The starting design is a nanobody that settles into no reliably predicted position on its target, WD repeat-containing protein 55 (WDR55) from Arabidopsis thaliana.

Target sequence: MEIDLGANAFGIDFHPSTNLVAAGLIDGHLHLYRYDSDSSLVRERKVRAHKESCRAVRFIDDGQRIVTASADCSILATDVETGAQVAHLENAHEDAVNTLINVTETTIASGDDKGCVKIWDTRQRSCSHEFNAHEDYISGMTFASDSMKLVVTSGDGTLSVCNLRTSKVQSQSEFSEDELLSVVIMKNGRKVICGTQNGTLLLYSWGFFKDCSDRFVDLAPNSVDALLKLDEDRLITGCDNGIISLVGILPNRIIQPIGSHDYPIEDLALSHDKKFLGSTAHDSMLKLWNLEEILEGSNVNSGNASGAAEDSDSDNDGMDLDNDPSKSSKGSKRKTKSKANTLNATNNFFADL

Starting nanobody: DVQLVESGGGLVQPGGSLRLSCAASGFTFSRYYVGWFRQAPGKEREFIGAISYSGGRTYYAVSEKGRFTISRDNSKNTLYLQMNSLRPEDTAVYYCAAQRRYFLGYPYEYDYWGQGTLVTVSS

Structure prediction before any mutation:
Amino acid sequence: MEIDLGANAFGIDFHPSTNLVAAGLIDGHLHLYRYDSDSSLVRERKVRAHKESCRAVRFIDDGQRIVTASADCSILATDVETGAQVAHLENAHEDAVNTLINVTETTIASGDDKGCVKIWDTRQRSCSHEFNAHEDYISGMTFASDSMKLVVTSGDGTLSVCNLRTSKVQSQSEFSEDELLSVVIMKNGRKVICGTQNGTLLLYSWGFFKDCSDRFVDLAPNSVDALLKLDEDRLITGCDNGIISLVGILPNRIIQPIGSHDYPIEDLALSHDKKFLGSTAHDSMLKLWNLEEILEGSNVNSGNASGAAEDSDSDNDGMDLDNDPSKSSKGSKRKTKSKANTLNATNNFFADL
Amino acid sequence: DVQLVESGGGLVQPGGSLRLSCAASGFTFSRYYVGWFRQAPGKEREFIGAISYSGGRTYYAVSEKGRFTISRDNSKNTLYLQMNSLRPEDTAVYYCAAQRRYFLGYPYEYDYWGQGTLVTVSS
């Protein structure tokens, strides 16, 4: 299901318990949409949150509030039920604020265009920590609650680890020779995965952040602007070619396409029940993808479990052509020359776009 | 010092074509999204379109679809705008601009700007 937002969106977040999704727009507006499983996506509220682009959005306080951050250097909290402004930190940063994440129940982290990271207490509305490890824009952040450490990526090509218990930058990587654009923690906290401008995923081992331990280079040479953890073995990539893919980590492989936009992916999020993937891009579109239906096909794999069946034929693999859920109908005599499936599924899926 | 220098402007007849160039220096061009804006007399600066780091994706304002083509050559640090089927209302000063993050359409999102090149479309 999808809706035209009327302007490009940057940030997206799902309500933690209800069927609401929030989007932050380039014109400074905050939109709230209500959705259901029957492809209904309806704008419930429109708020003029900021005078400049609304670059990040996060639900806080069990979804009672939405925090937004903007190129105008401010952070705003909005009441979800009324749309009223609850708090306004007019000079939260000295530079445009482009990232937000939830840290704890009462804290959020924000990052700006010049590499400053701040931790905010949402009850006191005050900055509790400030980290200045980076020389360029903050691109992504993710939090390891077990150790109270914030992992930060930057356009300066480095990853940093900020320890919230000690208020110090504990580690910083060497220059990776490319911009780091996105980050997730996977493998039960053992791996940190970064998306880069050239399309490579860099895999860092937890605690050994000087240089990456592995690289996944089989993605197309398009920046990986968004990463979203699906589970400990799989993530979802959003790239500047508009393609959204399911990707396996260790073993590293492209599993299947999920969807696309005609323009670069800006942000990805999962609904509270993990049934929907939300995506925003530079096409003014908010799209919700039904992951249950999409991933049902990917769980059918004749190579994994004895009962699994694939509906589609993977001809490049040369091994098991048992690609149909209805195995008797997958006599691939009809599909013998479909070269659209000779490459990885992502490329063939989006060839017509 | 960062510089963006537009060239290729001038007088052209209605229905004609023109190719603008923007030469970049003083920064790592291949790490920037680059785009074109224009400003007609008495009007606000208008977004034309932008192109991704690698040149793999281009983005155009809805009003400009089909007539204008943006391209880049990272080996020459140059951005191009091919304009076809020009009309008198395309008369404006054309600016190239660069930004590290691809926030399209809003001039305040761009870090670096050229000085502009005048395009006049008239018989």

Nothing here has been assayed: the structures and all effects on binding are a model's predictions. Residues are numbered sequentially along each chain, without an antibody numbering scheme. Each round alters the baseline, the best design so far.

## Round 1: R100K, L104S, P107T

Q: What do R100K, L104S and P107T do in the nanobody's third binding loop, CDR3?

A: Predicted affinity stays equally poor. Exchanging one positive side chain for another and adding two hydroxyls yields no dependable placement, so the starting design remains the baseline.

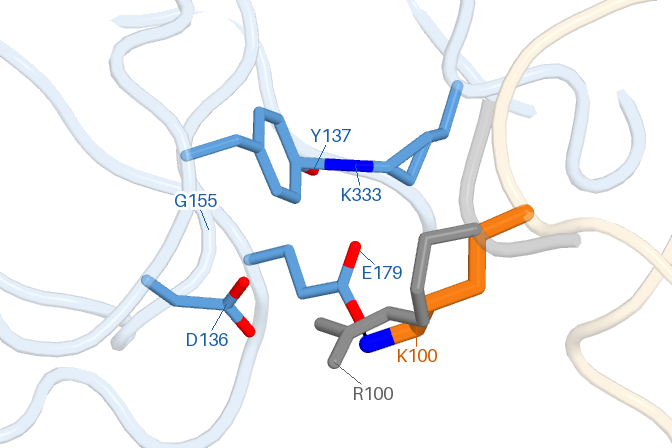
R100K near target D136, Y137 and E179, with the old side chain gray, the new one orange and target residues blue. These views use one predicted model apiece and draw its polar contacts as dashes; the text follows the consensus of the predictions, so the two can differ.

## Round 2: R57S, L104S, P107T

Q: What if L104S and P107T accompany R57S in CDR2?

A: Predicted affinity is as low as before. With three small polar side chains introduced, the nanobody's position is still uncertain, and none is kept.

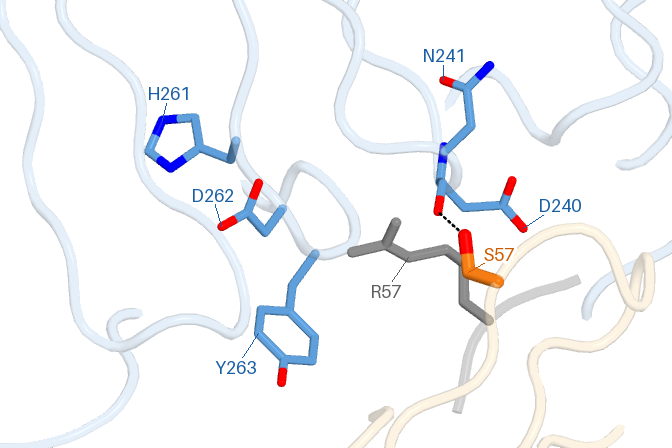
R57S with target D240, N241 and Y263.

## Round 3: R57S

Q: What does R57S do alone?

A: It leaves predicted affinity about level. Trading this long, charged CDR2 side chain for serine does not define an interface, and the baseline stands.

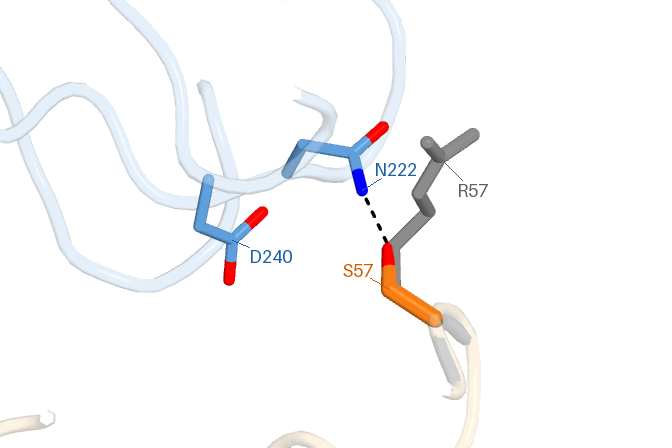
R57S near target N222 and D240, with the old binder overlaid on the new pose.

## Round 4: Y33W, L104I

Q: How do Y33W in CDR1 and L104I in CDR3 fare?

A: Predicted affinity remains just as poor. A larger aromatic ring and a differently branched hydrophobic side chain give no trustworthy contacts to interpret. Both are dropped.

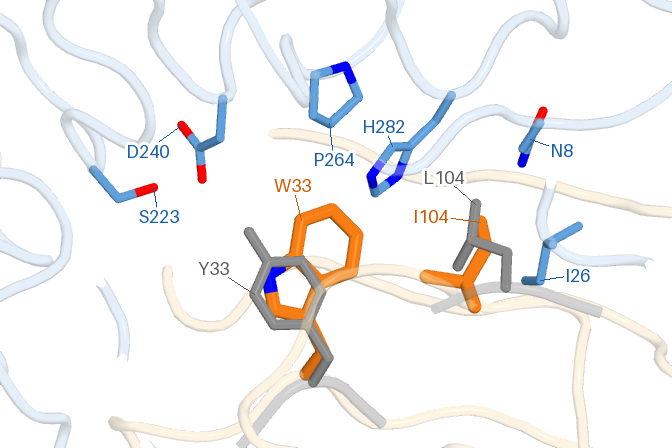
Y33W and L104I with target D240, P264 and H282.

## Round 5: R100K, L104M

Q: What comes of pairing R100K with L104M in CDR3?

A: There is no change in the poor predicted affinity. These substitutions preserve positive charge and hydrophobicity respectively, and the placement stays unresolved. The starting design is retained.

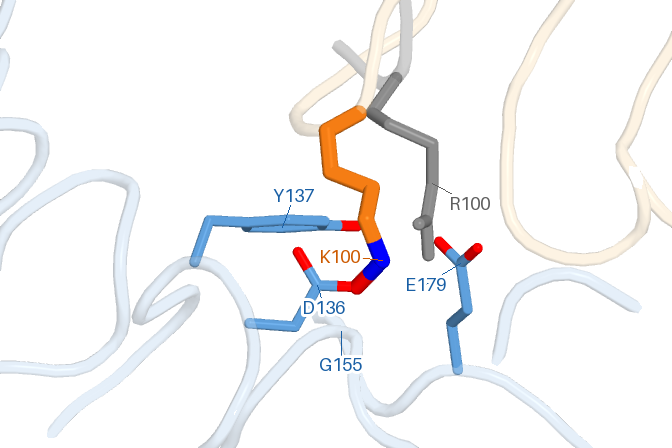
R100K with target D136, Y137, G155 and E179.

## Round 6: G35S, L104I

Q: What happens with G35S in CDR1 and L104I in CDR3?

A: Predicted affinity rises, and the pair enters the baseline. The nanobody now has a credible placement, with its I104 against target Y263, whose ring suits a hydrophobic neighbor.

Binder S35 makes no lasting target contact, so any contribution may be indirect, perhaps through stiffening the loop's base. L104I brought no gain alongside Y33W, and G35S is untested alone, so neither can take sole credit.

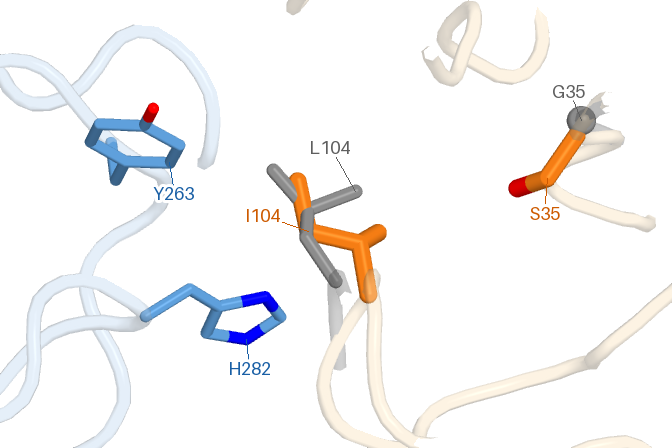
L104I and G35S with target Y263 and H282, the old binder overlaid on the new pose.

## Round 7: Y53N

Q: What is the effect of Y53N in CDR2?

A: Predicted affinity falls sharply. Binder Y53 rests against target Q197, whereas with asparagine the whole placement becomes uncertain again. The shorter side chain probably cannot supply that packing. The baseline keeps tyrosine.

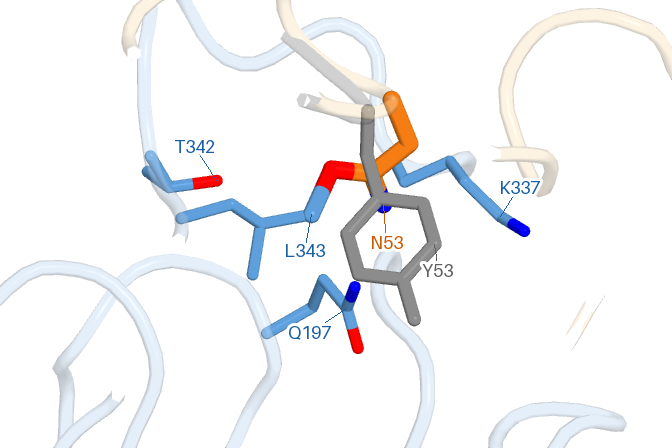
Y53N with target Q197, K337 and T342, the old binder overlaid on the new pose.

## Round 8: Y53R, S54T, R57S

Q: How does the design respond to Y53R, S54T and R57S, all in CDR2?

A: A large rise in predicted affinity makes this the new baseline. Binder R53 preserves the packing against target Q197 and adds a hydrogen bond to target S223. Like tyrosine and unlike asparagine, arginine is long, which suggests that reach matters here.

Where binder S54 only grazed target P221, T54 hydrogen-bonds to its backbone and lies against target N198. Binder S57 keeps the old arginine's contact with target N241 and adds a hydrogen bond to target N222. Small hydroxyl side chains seem suited to these polar loops.

The nanobody also shifts, bringing its Y33 against target D240 and its I104 backbone into a hydrogen bond with target H282. The gain belongs to the group; R57S alone made little difference to the starting design.

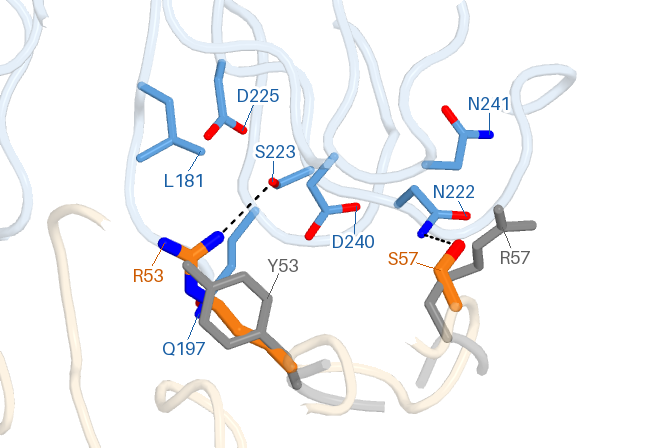
Y53R and R57S with target Q197, N222, S223 and N241.

## Round 9: Q99Y, Y108S

Q: What follows from Q99Y and Y108S in CDR3?

A: Predicted affinity falls steeply, and neither is kept. Binder Q99 had no stable target contact, and Y99 merely brushes target H282. Serine at binder position 108 gives up tyrosine's hydrophobic contact with target I26.

Binder R31, Y33 and R53 lose interactions with target E179, P264 and S223 respectively, while binder R101 approaches the likewise positive target R55. Lost contacts and repulsion may both contribute.

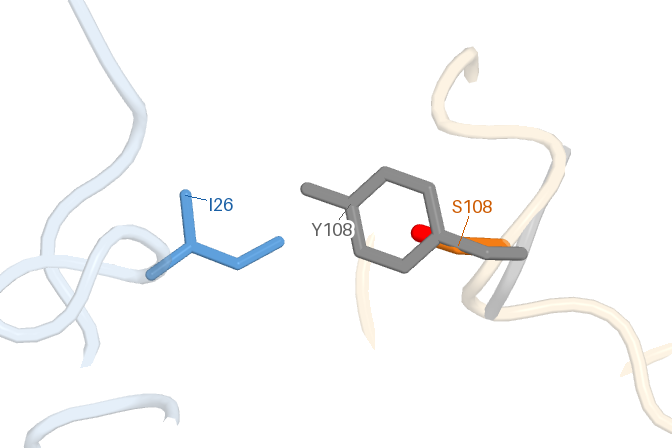
Y108S with target I26.

## Round 10: R101Y, Y108S

Q: What if Y108S is paired with R101Y, also in CDR3?

A: The fall in predicted affinity is large, so the baseline holds. Binder Y101 still lies against target Y137 but, being neutral, cannot retain arginine's salt bridge to target D113. It gains hydrogen bonds with target K333 and R334, while binder S108 leaves target I26 and only skims target K335 and K337.

As the nanobody moves, its Y59, Y102 and F103 lose interactions with target Y263, D113 and A9 respectively. New contacts, including a salt bridge from binder R31 to target D136, apparently cannot compensate.

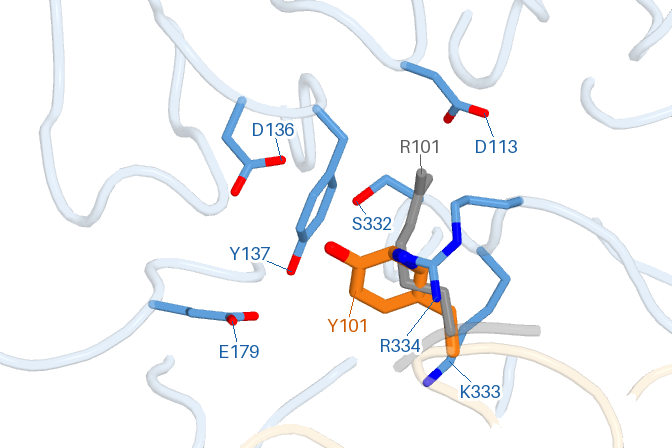
R101Y with target D113, Y137, K333 and R334.

## Round 11: S30K

Q: What does S30K do in CDR1?

A: Predicted affinity is essentially unchanged, and serine stays. A glancing contact with target Q197 gives way to equally light ones with target P325 and S328. The nanobody shifts, so that its T28 engages target S328 while its R100 and Y102 lose packing against target Y137 and F10 respectively. These and other exchanges seem to cancel out.

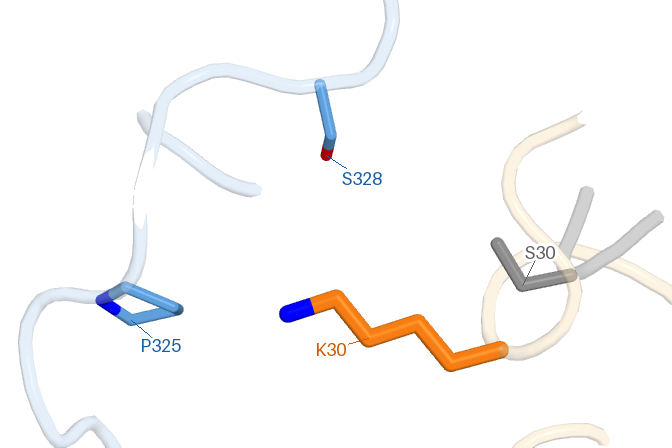
S30K with target P325 and S328.

## Round 12: Y108D, E109Y

Q: How do the neighboring CDR3 substitutions Y108D and E109Y fare?

A: Predicted affinity rises, and both are carried forward. Binder position 108 lets go of target I26, but position 109 now meets that hydrophobic residue with an aromatic ring in place of a charged glutamate, plausibly a better match.

The nanobody shifts, and its R31 and Y33 lose packing against target E179 and P264 respectively. The two substitutions' contributions cannot be separated, but binder Y108 is evidently replaceable in this setting.

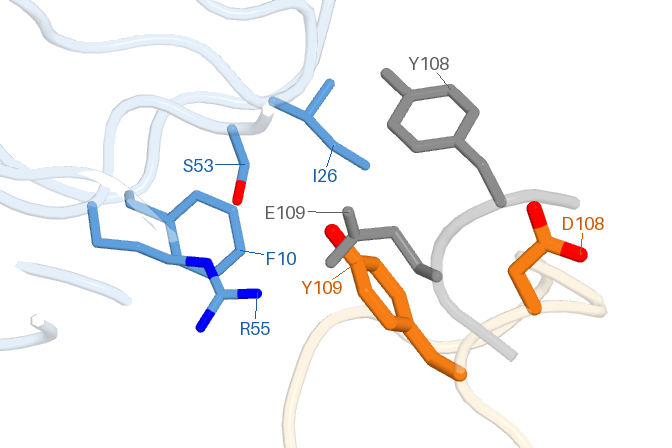
E109Y and Y108D with target F10, I26 and R55.

## Round 13: Y59F, R101L

Q: What results from Y59F in CDR2 with R101L in CDR3?

A: Predicted affinity falls, leaving the baseline in place. Binder F59 still lies against target Y263 and P264, but without the hydroxyl it loses the hydrogen bond to the target's D240 backbone. Binder L101 keeps contact with target Y137 and forfeits the salt bridge to target D113.

Both positions retain packing and lose a polar bond, a likely cause of the decline, although the nanobody also shifts and exchanges other contacts.

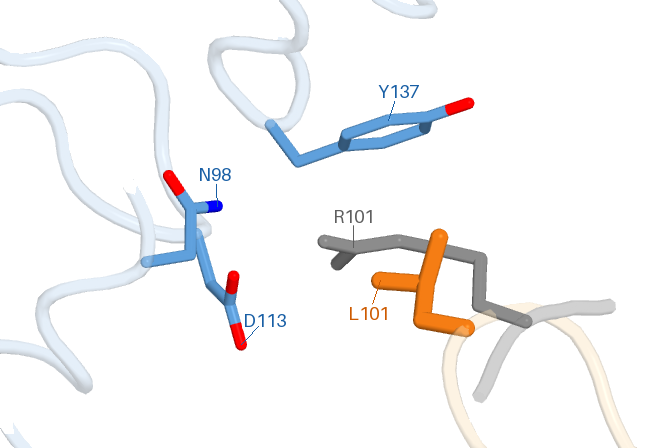
R101L with target N98, D113 and Y137.

## Round 14: Y102E

Q: What happens with Y102E in CDR3?

A: Predicted affinity falls, and the substitution is discarded. Binder Y102 nestles against target F10 and R55 and hydrogen-bonds to target R55 and D113. In a shifted pose, glutamate forms a salt bridge with target R55 and contacts target K335. The charge pair appears to be worth less than tyrosine's ring and hydroxyl together.

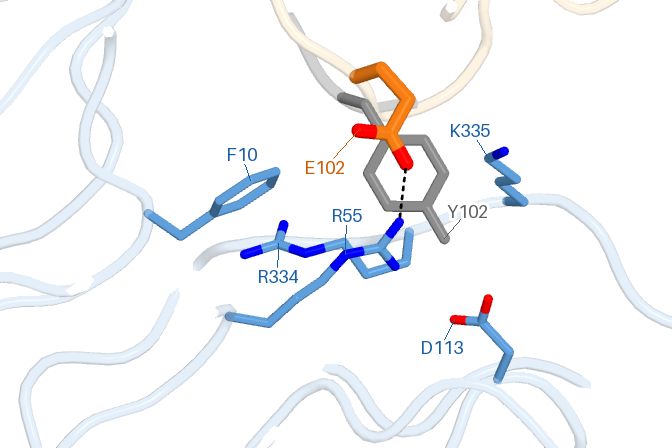
Y102E with target F10, R55, D113 and K335.

## The resulting design

The best design comes from round 12 and carries G35S, Y53R, S54T, R57S, L104I, Y108D and E109Y. Its predicted affinity is far above the starting design's, and its interface is modelled with confidence.

Final nanobody: DVQLVESGGGLVQPGGSLRLSCAASGFTFSRYYVSWFRQAPGKEREFIGAISRTGGSTYYAVSEKGRFTISRDNSKNTLYLQMNSLRPEDTAVYYCAAQRRYFIGYPDYYDYWGQGTLVTVSS

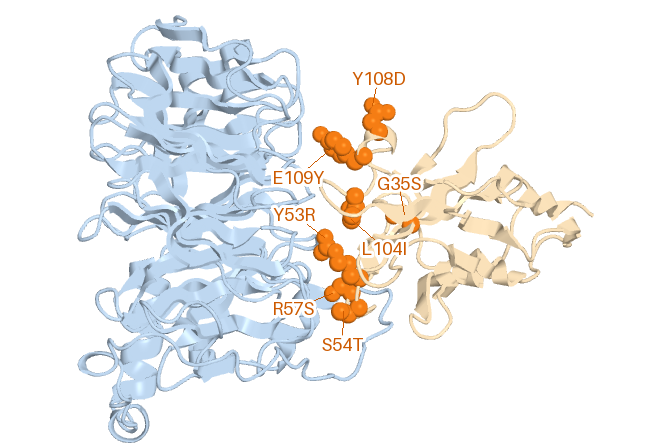
The whole final complex, with the target pale blue, the binder pale orange and side chains that differ from the start as orange spheres.

In CDR3, the predictions favor positive side chains facing the target's acidic loops: binder R100 pairs with target D136 and E179, and binder R101 with target D113. Aromatic and hydrophobic residues follow. Binder Y102 meets target F10 and R55, binder F103, Y106 and Y109 gather around target I26, and binder I104 rests against target Y263 and H282.

In CDR2, they favor a long side chain at position 53 against target Q197, small hydroxyl-bearing residues at 54 and 57 near target P221 and N222, and tyrosine at 59 to reach target D240 and Y263. From CDR1, binder R31 hydrogen-bonds with target E177 and Q197, and binder Y33 with target D240.

The predictions argue against asparagine at binder position 53 and glutamate at 102. Less certainly, because the evidence comes from paired substitutions, they also disfavor removing the charge of binder R101 or the hydroxyl of binder Y59, and giving up the ring at binder position 108 without supplying one at 109.